User: The target is a YegS/Rv2252/BmrU family lipid kinase from Halobacillus.

Target sequence: MYILIVNPAAGNGRGLKLFKQLKKTKEYHRQNIRTFFTKASEGAEALAAELSKIEAPSLKACLVLGGDGTLHEVINGWKPQGRVPICFLPAGSGNDFARGLGVKAGILPLFKAVLRNPEEHHVYLGNYRLPKGEERTFLNNIGIGFDGAVASYADRPAFRIWMRRLHLTKWIYPAALICALPSFKPFEVEVKLDGQAPVMEKVMMITMTNHPYFGGGMKLAPRSDFQHPRMSVILVRALSKQKLLTLFLSVFIGKHTALKEVVEWEADTVHIRTKHETFFQVDGQPSRSDEWLMKKASSKTTFLSNS

Starting minibinder: MTEDEKLIRQAALRFALAFAYAANKFGGDDDDDDDDGKVTLEEAIKVGELIGDFLIAFYKKEKKQ

Here is the predicted structure of the unmutated complex.
Amino acid sequence: MYILIVNPAAGNGRGLKLFKQLKKTKEYHRQNIRTFFTKASEGAEALAAELSKIEAPSLKACLVLGGDGTLHEVINGWKPQGRVPICFLPAGSGNDFARGLGVKAGILPLFKAVLRNPEEHHVYLGNYRLPKGEERTFLNNIGIGFDGAVASYADRPAFRIWMRRLHLTKWIYPAALICALPSFKPFEVEVKLDGQAPVMEKVMMITMTNHPYFGGGMKLAPRSDFQHPRMSVILVRALSKQKLLTLFLSVFIGKHTALKEVVEWEADTVHIRTKHETFFQVDGQPSRSDEWLMKKASSKTTFLSNS
Amino acid sequence: MTEDEKLIRQAALRFALAFAYAANKFGGDDDDDDDDGKVTLEEAIKVGELIGDFLIAFYKKEKKQ
């Protein structure tokens, strides 16, 4: 048996369109697939929590048709995490997680392959905790500062509607980056790695990442890897806005950065504090906080793809 | 148009073209044939001009302050 969770709104309606294509396949009807749709009033996290309570002795996998945000919610809702393998069918606009896994197949070939003879990927995800919050999981990255401000712009309903009307949905992240750039100011962070003495830094952003890809295909952390058990930390020290734009141009074309303001660290645990509430993003979802405790997960999660 | 504004327009166009290149190269196979397939040259130029207009407007505000 398989569970299929569909976000029909993913990719500006692409999720529903793709589900209709999957439903037309012979593989959909030959397999025992239970399909569930996410709702506007009830996100994928709540749906995953409900479905995870259902004991099915032959549950082979949970398939997720949606964006990185949909997958983020399913991972955090499905308890216990890692009990069932997950197949991500990327219908969103960014799909950084699929890129990080190295999945290159289209959704229909991927769907058919997973139902027939899947390849397993055992990956380390990230964990994070906010003040007075429960431990949660992140798939791709947590970005504090400029990265969070960009995600905040990208999440604005008016901005998304306007980009959709221009038929520029692929441009949402790079356009949000440009819109956030003029007003953004560097800020101070206290960074504590592996319980060592804290270091004070003045930064444009600091990002904890599980894989190399950011915001619709940018490659900011080329040495980061799902198979590596330590947290990758990318710190962009205070620099001019012109240098920040140059950094993102270099990342778009896949070049390694040579800027001395960009530092890569590794740690088992990362504790970050800021003086004031600061924008951050988790897997593209914007929020605010002034403290973050992060680590890579101690155990791997299984994802399925085509072979 | 000032020399600074010319440089801003050049940078904006290069940014849009670099993103279009990356989006087309690293985008997966798109089985659904929808509007968000490959980024065209015309699309990239249009976005580059919009970015340039935005940055020049912001640059002019910064000069007044």
């Amino acid at each position: 048996m398989y569970i299929l969770i569909v976000n029909p709104a993913a990719g500006n309606g692409r999720g529903l369109k793709l589900f209709k294509q999957l439903k037309k396949t012979k593989e959909y009807h030959r397999q025992n697939i239970r399909t569930f749709f996410t709702k506007a009033s009830e996100g994928a996290e709540a749906l995953a929590a409900e479905l995870s309570k259902i004991e099915a002795p032959s549950l082979k996998a949970c398939l997720v048709l949606g964006g990185d945000g949909t997958l983020h919610e399913v991972i955090n809702g499905w308890k216990p995490q890692g009990r069932v393998p997950i197949c991500f069918l990327p219908a969103g606009s960014g799909n950084d997680f699929a890129r990080g896994l190295g999945v290159k197949a289209g959704i229909l070939p991927l769907f058919k392959a997973v139902l027939r003879n899947p390849e397993e990927h055992h990956v380390y995800l990230g964990n994070y905790r906010l003040p007075k919050g429960e431990e949660r999981t992140f798939l791709n990255n947590i970005g504090i500062g400029f990265d969070g401000a960009v995600a905040s712009y990208a999440d604005r309903p008016a901005f998304r509607i306007w980009m959709r009307r221009l038929h520029l949905t692929k441009w949402i992240y790079p356009a949000a980056l440009i819109c956030a750039l003029p007003s953004f100011k560097p800020f101070e962070v206290e960074v504590k790695l592996d319980g060592q003495a804290p270091v004070m830094e003045k930064v444009m952003m600091i990002t904890m990442t599980n894989h190399p890809y950011f915001g619709g295909g940018m490659k900011l952390a080329p040495r980061s890897d799902f198979q590596h058990p330590r947290m990758s930390v990318i710190l962009v020290r205070a620099l001019s806005k012109q240098k920040l734009l140059t950094l993102f141009l270099s990342v778009f074309i896949g070049k390694h950065t040579a800027l001395k303001e960009v530092v890569e660290w590794e740690a088992d645990t990362v504790h970050i504090r800021t003086k004031h509430e600061t924008f951050f993003q988790v897997d593209g979802q914007p929020s605010r906080s002034d403290e973050w405790l992060m680590k890579k997960a101690s155990s791997k999660t299984t994802f399925l793809s085509n072979s | 148009m000032t020399e600074d504004e010319k440089l801003i327009r050049q940078a904006a166009l290069r940014f849009a073209l670099a993103f279009a290149y990356a989006a087309n190269k690293f985008g997966g196979d798109d089985d659904d044939d929808d509007d968000d397939g490959k980024v065209t040259l015309e699309e990239a130029i249009k976005v580059g001009e919009l970015i340039g207009d935005f940055l020049i407007a912001f640059y002019k505000k910064e000069k007044k302050q």

Advisor: All structures and binding outcomes here are computed predictions, not measurements.

User: What happens if the binder changes phenylalanine 19 to tyrosine and alanine 22 to serine?

Advisor: Both sit in helix 1, with no reliable contacts because the starting design cannot be placed confidently. The mutant is predicted to bind better and becomes the running best. Tyr19 hydrogen-bonds to the target's Lys170 backbone and rests against Trp171, Pro174 and Gly216, while Ser22 hydrogen-bonds to target Arg99. Either new hydroxyl may help fix the orientation.

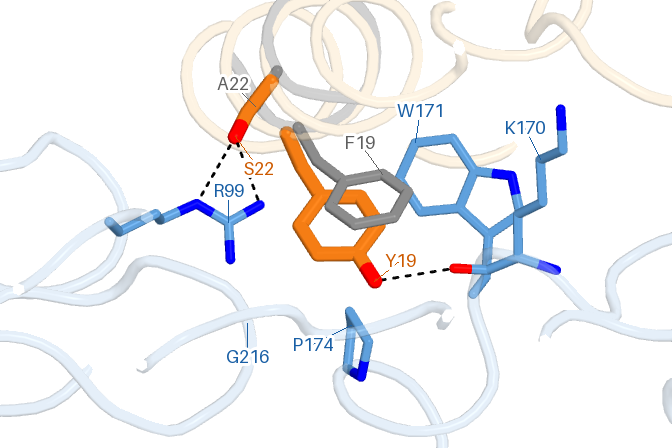
Phenylalanine 19 to tyrosine and alanine 22 to serine near target Arg99, Lys170 and Trp171, with old side chains gray, new ones orange and target residues blue. The close-ups each come from a single predicted structure, whose polar contacts are dashed; some don't hold up in repeat predictions, and the text doesn't count them.

User: And tyrosine 19 to valine with serine 22 to glutamate?

Advisor: These replace the hydrogen-bond partners of target Lys170 and Arg99. Computed binding goes down, and no dependable pose remains. Valine cannot reproduce tyrosine's bond, and glutamate may be too large.

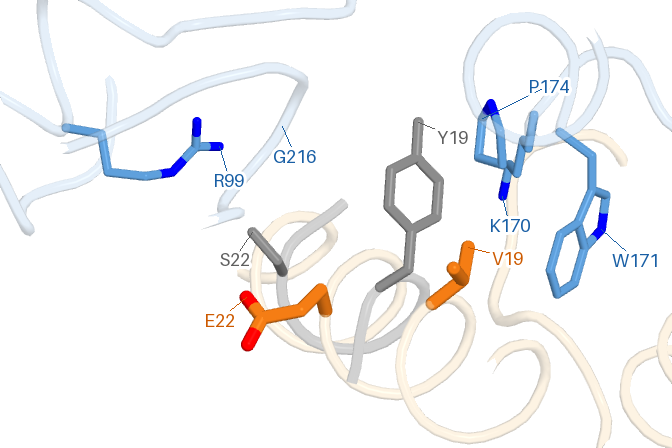
Tyrosine 19 to valine and serine 22 to glutamate near target Arg99, Lys170 and Trp171.

User: What about phenylalanine 15 to asparagine and aspartate 32 to arginine?

Advisor: Phe15, in helix 1, touches target Pro174 and Phe252, and the loop's Asp32 forms a salt bridge with target Lys17. The pair is predicted to impair binding and leaves the placement uncertain. Asparagine probably suits that nonpolar patch poorly, and arginine could repel the lysine.

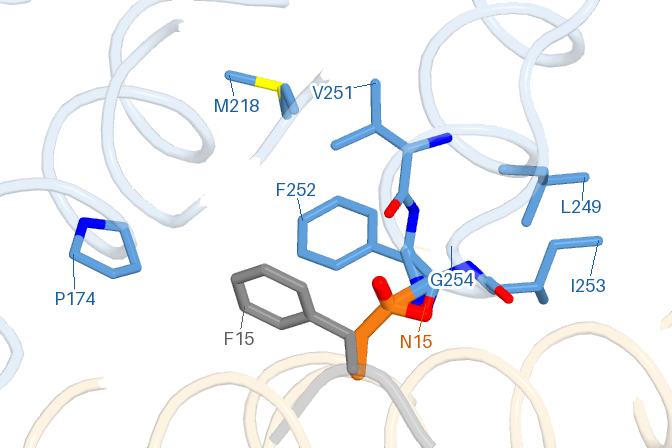
Phenylalanine 15 to asparagine near target Pro174 and Phe252.

User: Tyrosine 19 to phenylalanine, glutamate 43 to serine and leucine 55 to tyrosine?

Advisor: Tyr19 bonds to target Lys170. In helix 2, Glu43 hydrogen-bonds to target Trp171 and Leu55 meets target Leu245. This mutant is predicted to bind worse, with no trustworthy pose. Lost hydrogen bonds or added bulk at 55 could be responsible.

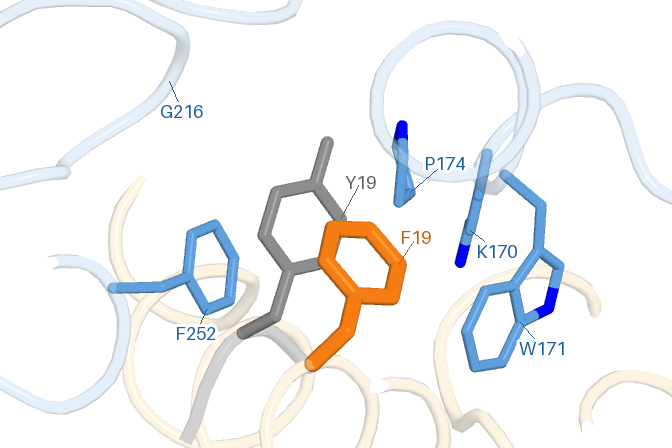
Tyrosine 19 to phenylalanine near target Lys170, Trp171 and Pro174.

User: How about phenylalanine 26 to tyrosine and leucine 55 to methionine?

Advisor: Phe26, in helix 1, lies against target Pro90 and Ala98, and Leu55 against target Leu245. The edits are predicted to be harmful, and the binder no longer docks convincingly. The contacts don't explain why such mild edits matter.

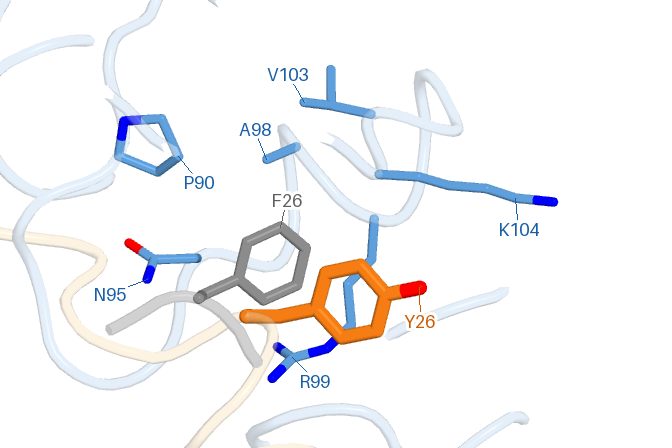
Phenylalanine 26 to tyrosine near target Pro90 and Ala98.

User: Tyrosine 19 to arginine, glutamate 62 to leucine and lysine 63 to isoleucine?

Advisor: Tyr19 sits against target Lys170 and Trp171. Late in helix 2, Glu62 touches target Lys241 and Lys63 grazes target Gln242. Computed binding goes down sharply, without a reliable pose. Losing the ring at 19 and an acid beside a lysine may both hurt.

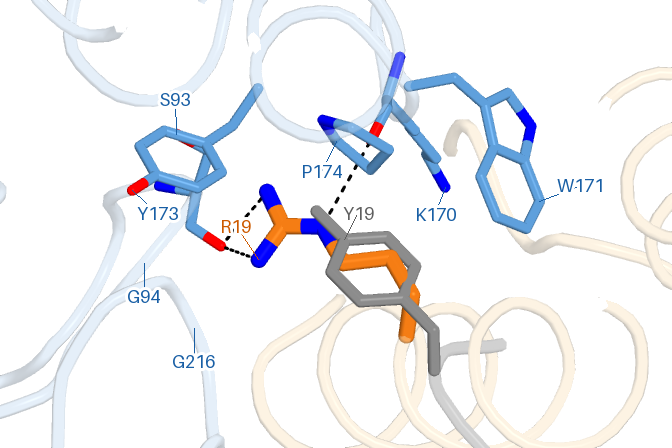
Tyrosine 19 to arginine near target Lys170, Trp171 and Pro174.

User: What do phenylalanine 15 to valine and valine 47 to leucine do?

Advisor: Phe15 covers target Pro174 and Phe252, while Val47, in helix 2, touches target Trp171. Predicted binding is about unchanged, so the running best stays. In a different pose, Val15 meets target Trp171, Ile178 and Leu249, and Leu47 still reaches Trp171. One set of nonpolar contacts seems to replace another.

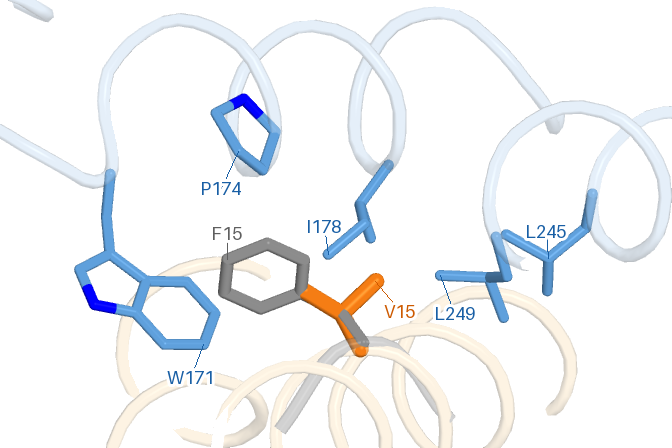
Phenylalanine 15 to valine near target Trp171, Ile178 and Leu249.

User: Valine 47 to alanine, phenylalanine 58 to methionine and lysine 63 to arginine?

Advisor: Val47 contacts target Trp171, and Lys63 skims target Gln242. Phe58, in helix 2, lies on target Leu181, Pro182 and Lys241. The trio is predicted to impair binding, and the pose becomes doubtful. Alanine may cover Trp171 too thinly, though its effect isn't isolated.

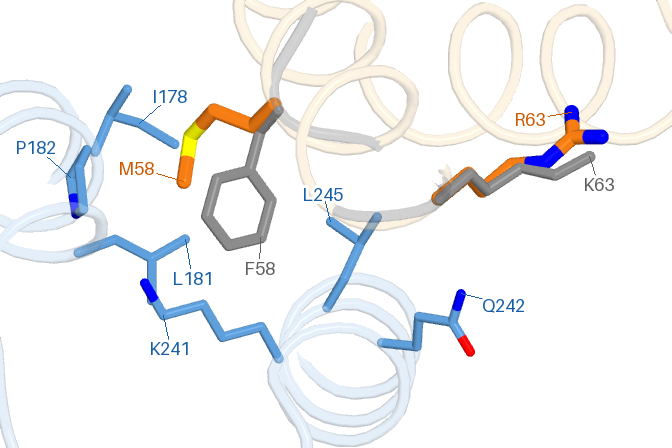
Phenylalanine 58 to methionine and lysine 63 to arginine near target Pro182, Lys241 and Gln242.

User: And valine 39 to isoleucine alone?

Advisor: This loop residue nestles against target Lys170 and Trp171. The edit is predicted to be helpful and joins the running best. Ile39 keeps the same partners, so its extra carbon probably fills the space more snugly.

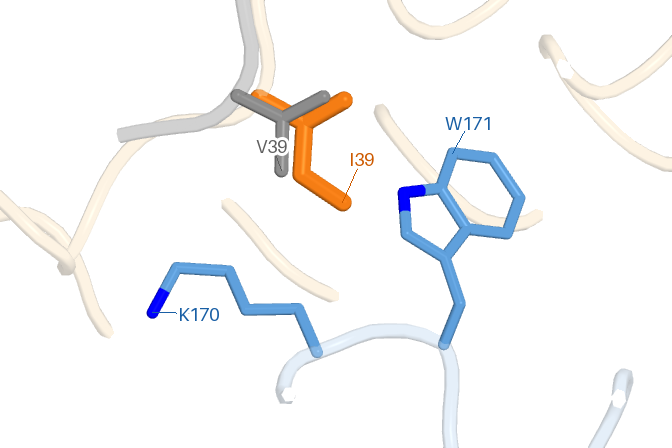
Valine 39 to isoleucine beside target Lys170 and Trp171.

User: Lysine 38 to glutamate, alanine 44 to valine and phenylalanine 54 to leucine?

Advisor: The loop's Lys38 brushes target Lys170. In helix 2, Ala44 touches target Trp171, and Phe54 covers target Ile178 and Pro182. Computed binding goes down. Glu38 and Val44 keep those contacts, but Leu54 only grazes Ile178. Binder Glu43 also loses its bond to Trp171, and Glu62 leaves target Lys241. These losses seem to outweigh new packing by binder Val47 and Leu55.

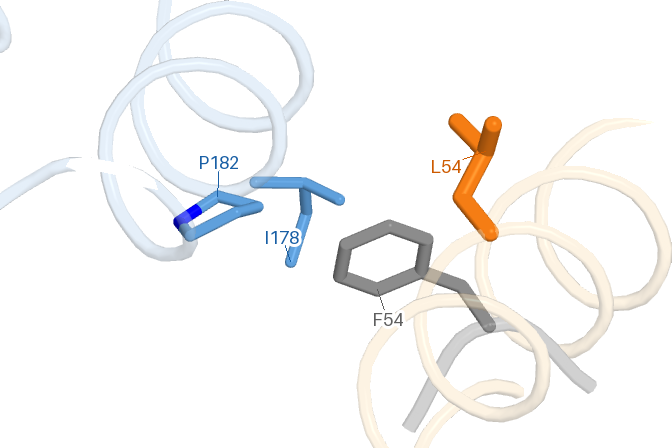
Phenylalanine 54 to leucine near target Ile178 and Pro182.

User: What about glycine 37 to glutamate?

Advisor: Gly37, in the loop, has only slight contact with target Lys170. The edit is predicted to be harmless, but brings no gain and isn't kept. Glu37 forms a salt bridge with target Lys17, and the binder backbone at 37 and 38 hydrogen-bonds to Lys170. Competition from water may make such bonds worth little.

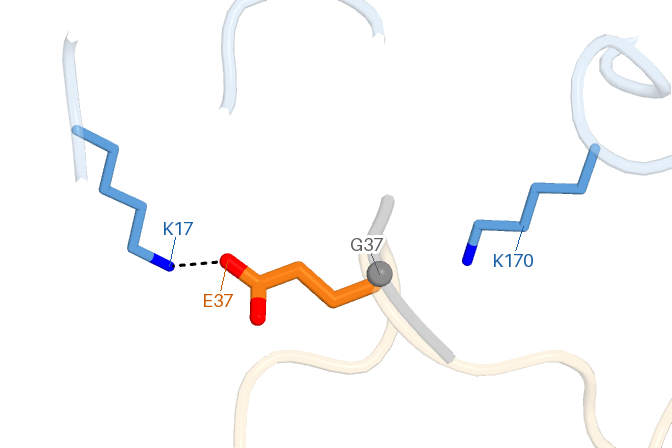
Glycine 37 to glutamate near target Lys17 and Lys170.

User: Tyrosine 19 to histidine and phenylalanine 58 to alanine?

Advisor: Tyr19 bonds to the target's Lys170 backbone, and Phe58 now rests on target Pro182. Computed binding holds roughly level, and neither edit is adopted. His19 preserves the bond and the packing with target Trp171 and Pro174, while Ala58 still reaches Pro182. A hydrogen-bonding ring appears to suffice at 19.

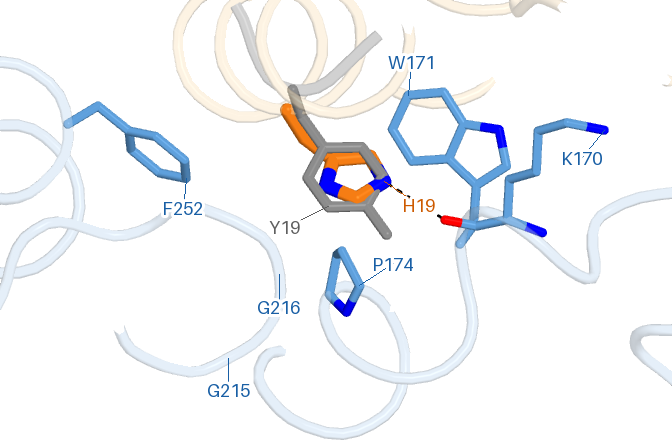
Tyrosine 19 to histidine near target Lys170, Trp171 and Pro174.

User: Isoleucine 51 to phenylalanine and phenylalanine 54 to tyrosine?

Advisor: Both helix 2 residues touch target Ile178, and Phe54 also meets Pro182. The mutant is predicted to bind much better and becomes the running best. As the pose shifts, Phe51 spans target Trp171, Pro174, Ala175 and Ile178, and Tyr54 adds a hydrogen bond to the target's Cys179 backbone. Binder Phe15 gains nonpolar contacts too, though Glu62 leaves target Lys241. Fuller coverage of this hydrophobic helix likely helps, but the edits share the credit.

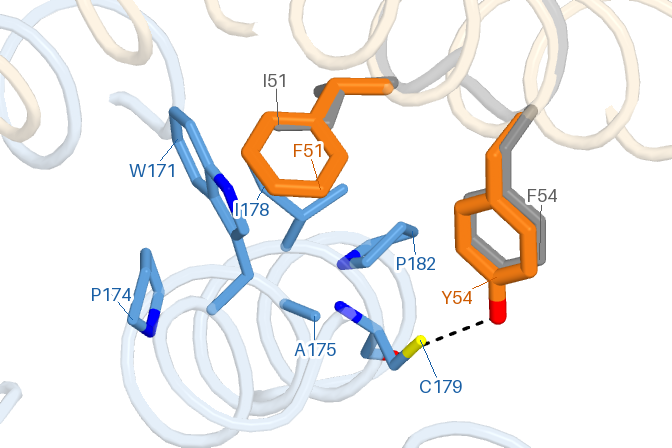
Isoleucine 51 to phenylalanine and phenylalanine 54 to tyrosine near target Trp171, Ile178 and Cys179.

User: Alanine 20 to leucine and alanine 44 to aspartate?

Advisor: Ala20, in helix 1, grazes target Trp171, and Ala44 sits against it. The pair is predicted to impair binding severely, leaving no credible pose. Leucine may crowd the site, and burying aspartate against tryptophan is probably costly.

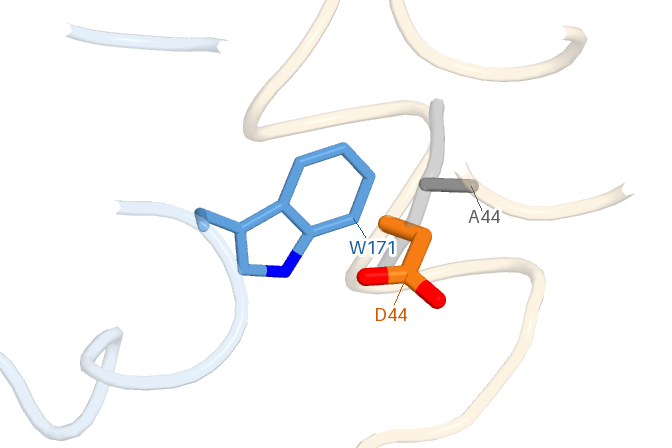
Alanine 44 to aspartate beside target Trp171.

User: Phenylalanine 15 to isoleucine and glutamate 43 to aspartate?

Advisor: Phe15 now contacts target Pro174, Leu177, Ile178, Leu245 and Phe252, while Glu43 bonds to target Trp171. Computed binding goes down steeply. Ile15 reaches only target Leu245, Leu249 and Phe252, binder Ala18 loses Leu249, and Asp43 has no stable partner. Since valine at 15 was tolerated in another pose, the shortened acid may matter as much as the missing ring.

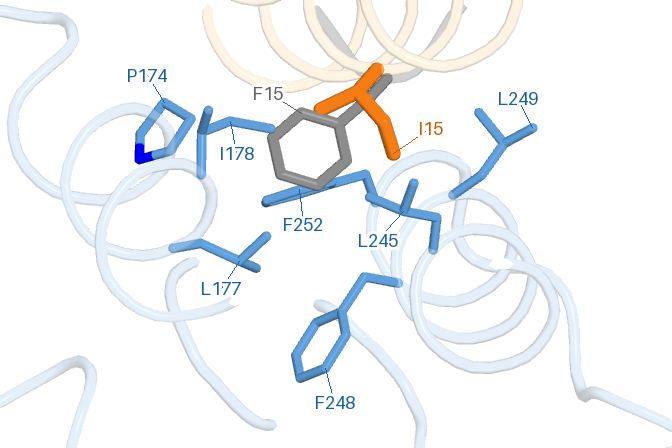
Phenylalanine 15 to isoleucine near target Leu245, Leu249 and Phe252.

User: Arginine 14 to aspartate, phenylalanine 15 to tyrosine and phenylalanine 58 to alanine?

Advisor: Arg14, in helix 1, leans on target Leu249, Phe15 fills the patch around target Ile178 and Phe252, and Phe58 touches target Pro182 and Ser183. Together the edits are predicted to improve binding, and all are kept. Asp14 only brushes target Ile253, Tyr15 extends to Leu249 and Ile253, and Ala58 retains Pro182. The pose shifts, bringing binder Asp4 into a hydrogen bond with target Gln242 and Leu7 onto Thr246, while Ala18 and Tyr19 lose Phe252. This reseating of helix 1 may explain the gain.

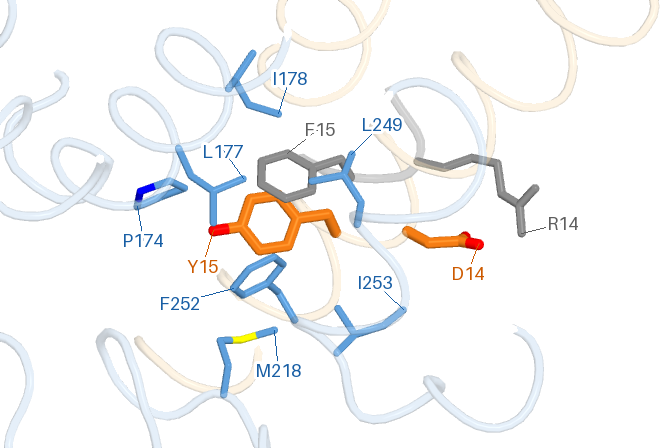
Arginine 14 to aspartate and phenylalanine 15 to tyrosine near target Leu249, Phe252 and Ile253.

User: Which design is best overall?

Advisor: That last mutant has a confidently modelled interface and is predicted to bind far better than the start.

Its sequence: MTEDEKLIRQAALDYALAYAYSANKFGGDDDDDDDDGKITLEEAIKVGELFGDYLIAAYKKEKKQ

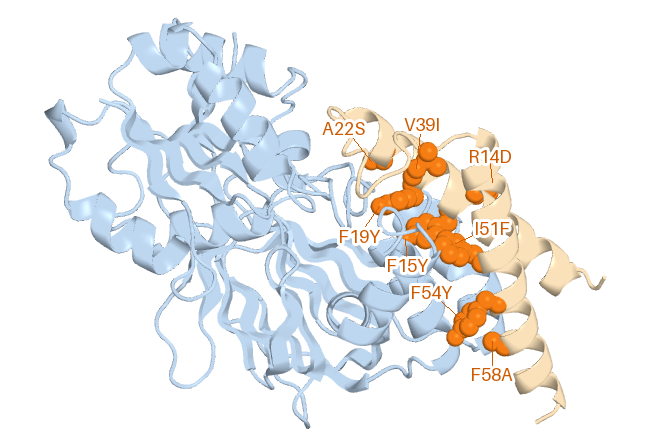
The final complex, with the target pale blue, the binder pale orange and side chains that differ from the start as orange spheres.

User: What does this target want from a binder?

Advisor: The predictions favor a nonpolar surround for target Trp171, supplied by binder Ile39, Ala44, Val47 and Phe51, with Glu43 long enough to hydrogen-bond to it. They also favor aromatic rings at binder 15, 51 and 54 over the target's Pro174 to Pro182 stretch, with Tyr15 reaching Phe252. Position 19 suits a ring that can bond to the target's Lys170 backbone, Ser22 and Phe26 sit by target Arg99, and alanine is enough at 58.

The designs they disfavor shorten Glu43, shrink 54, replace Leu55, remove the hydrogen-bonding ring at 19, or put bulk or charge at 20 and 44. Those warnings come from combined edits, so each individual cause remains an inference.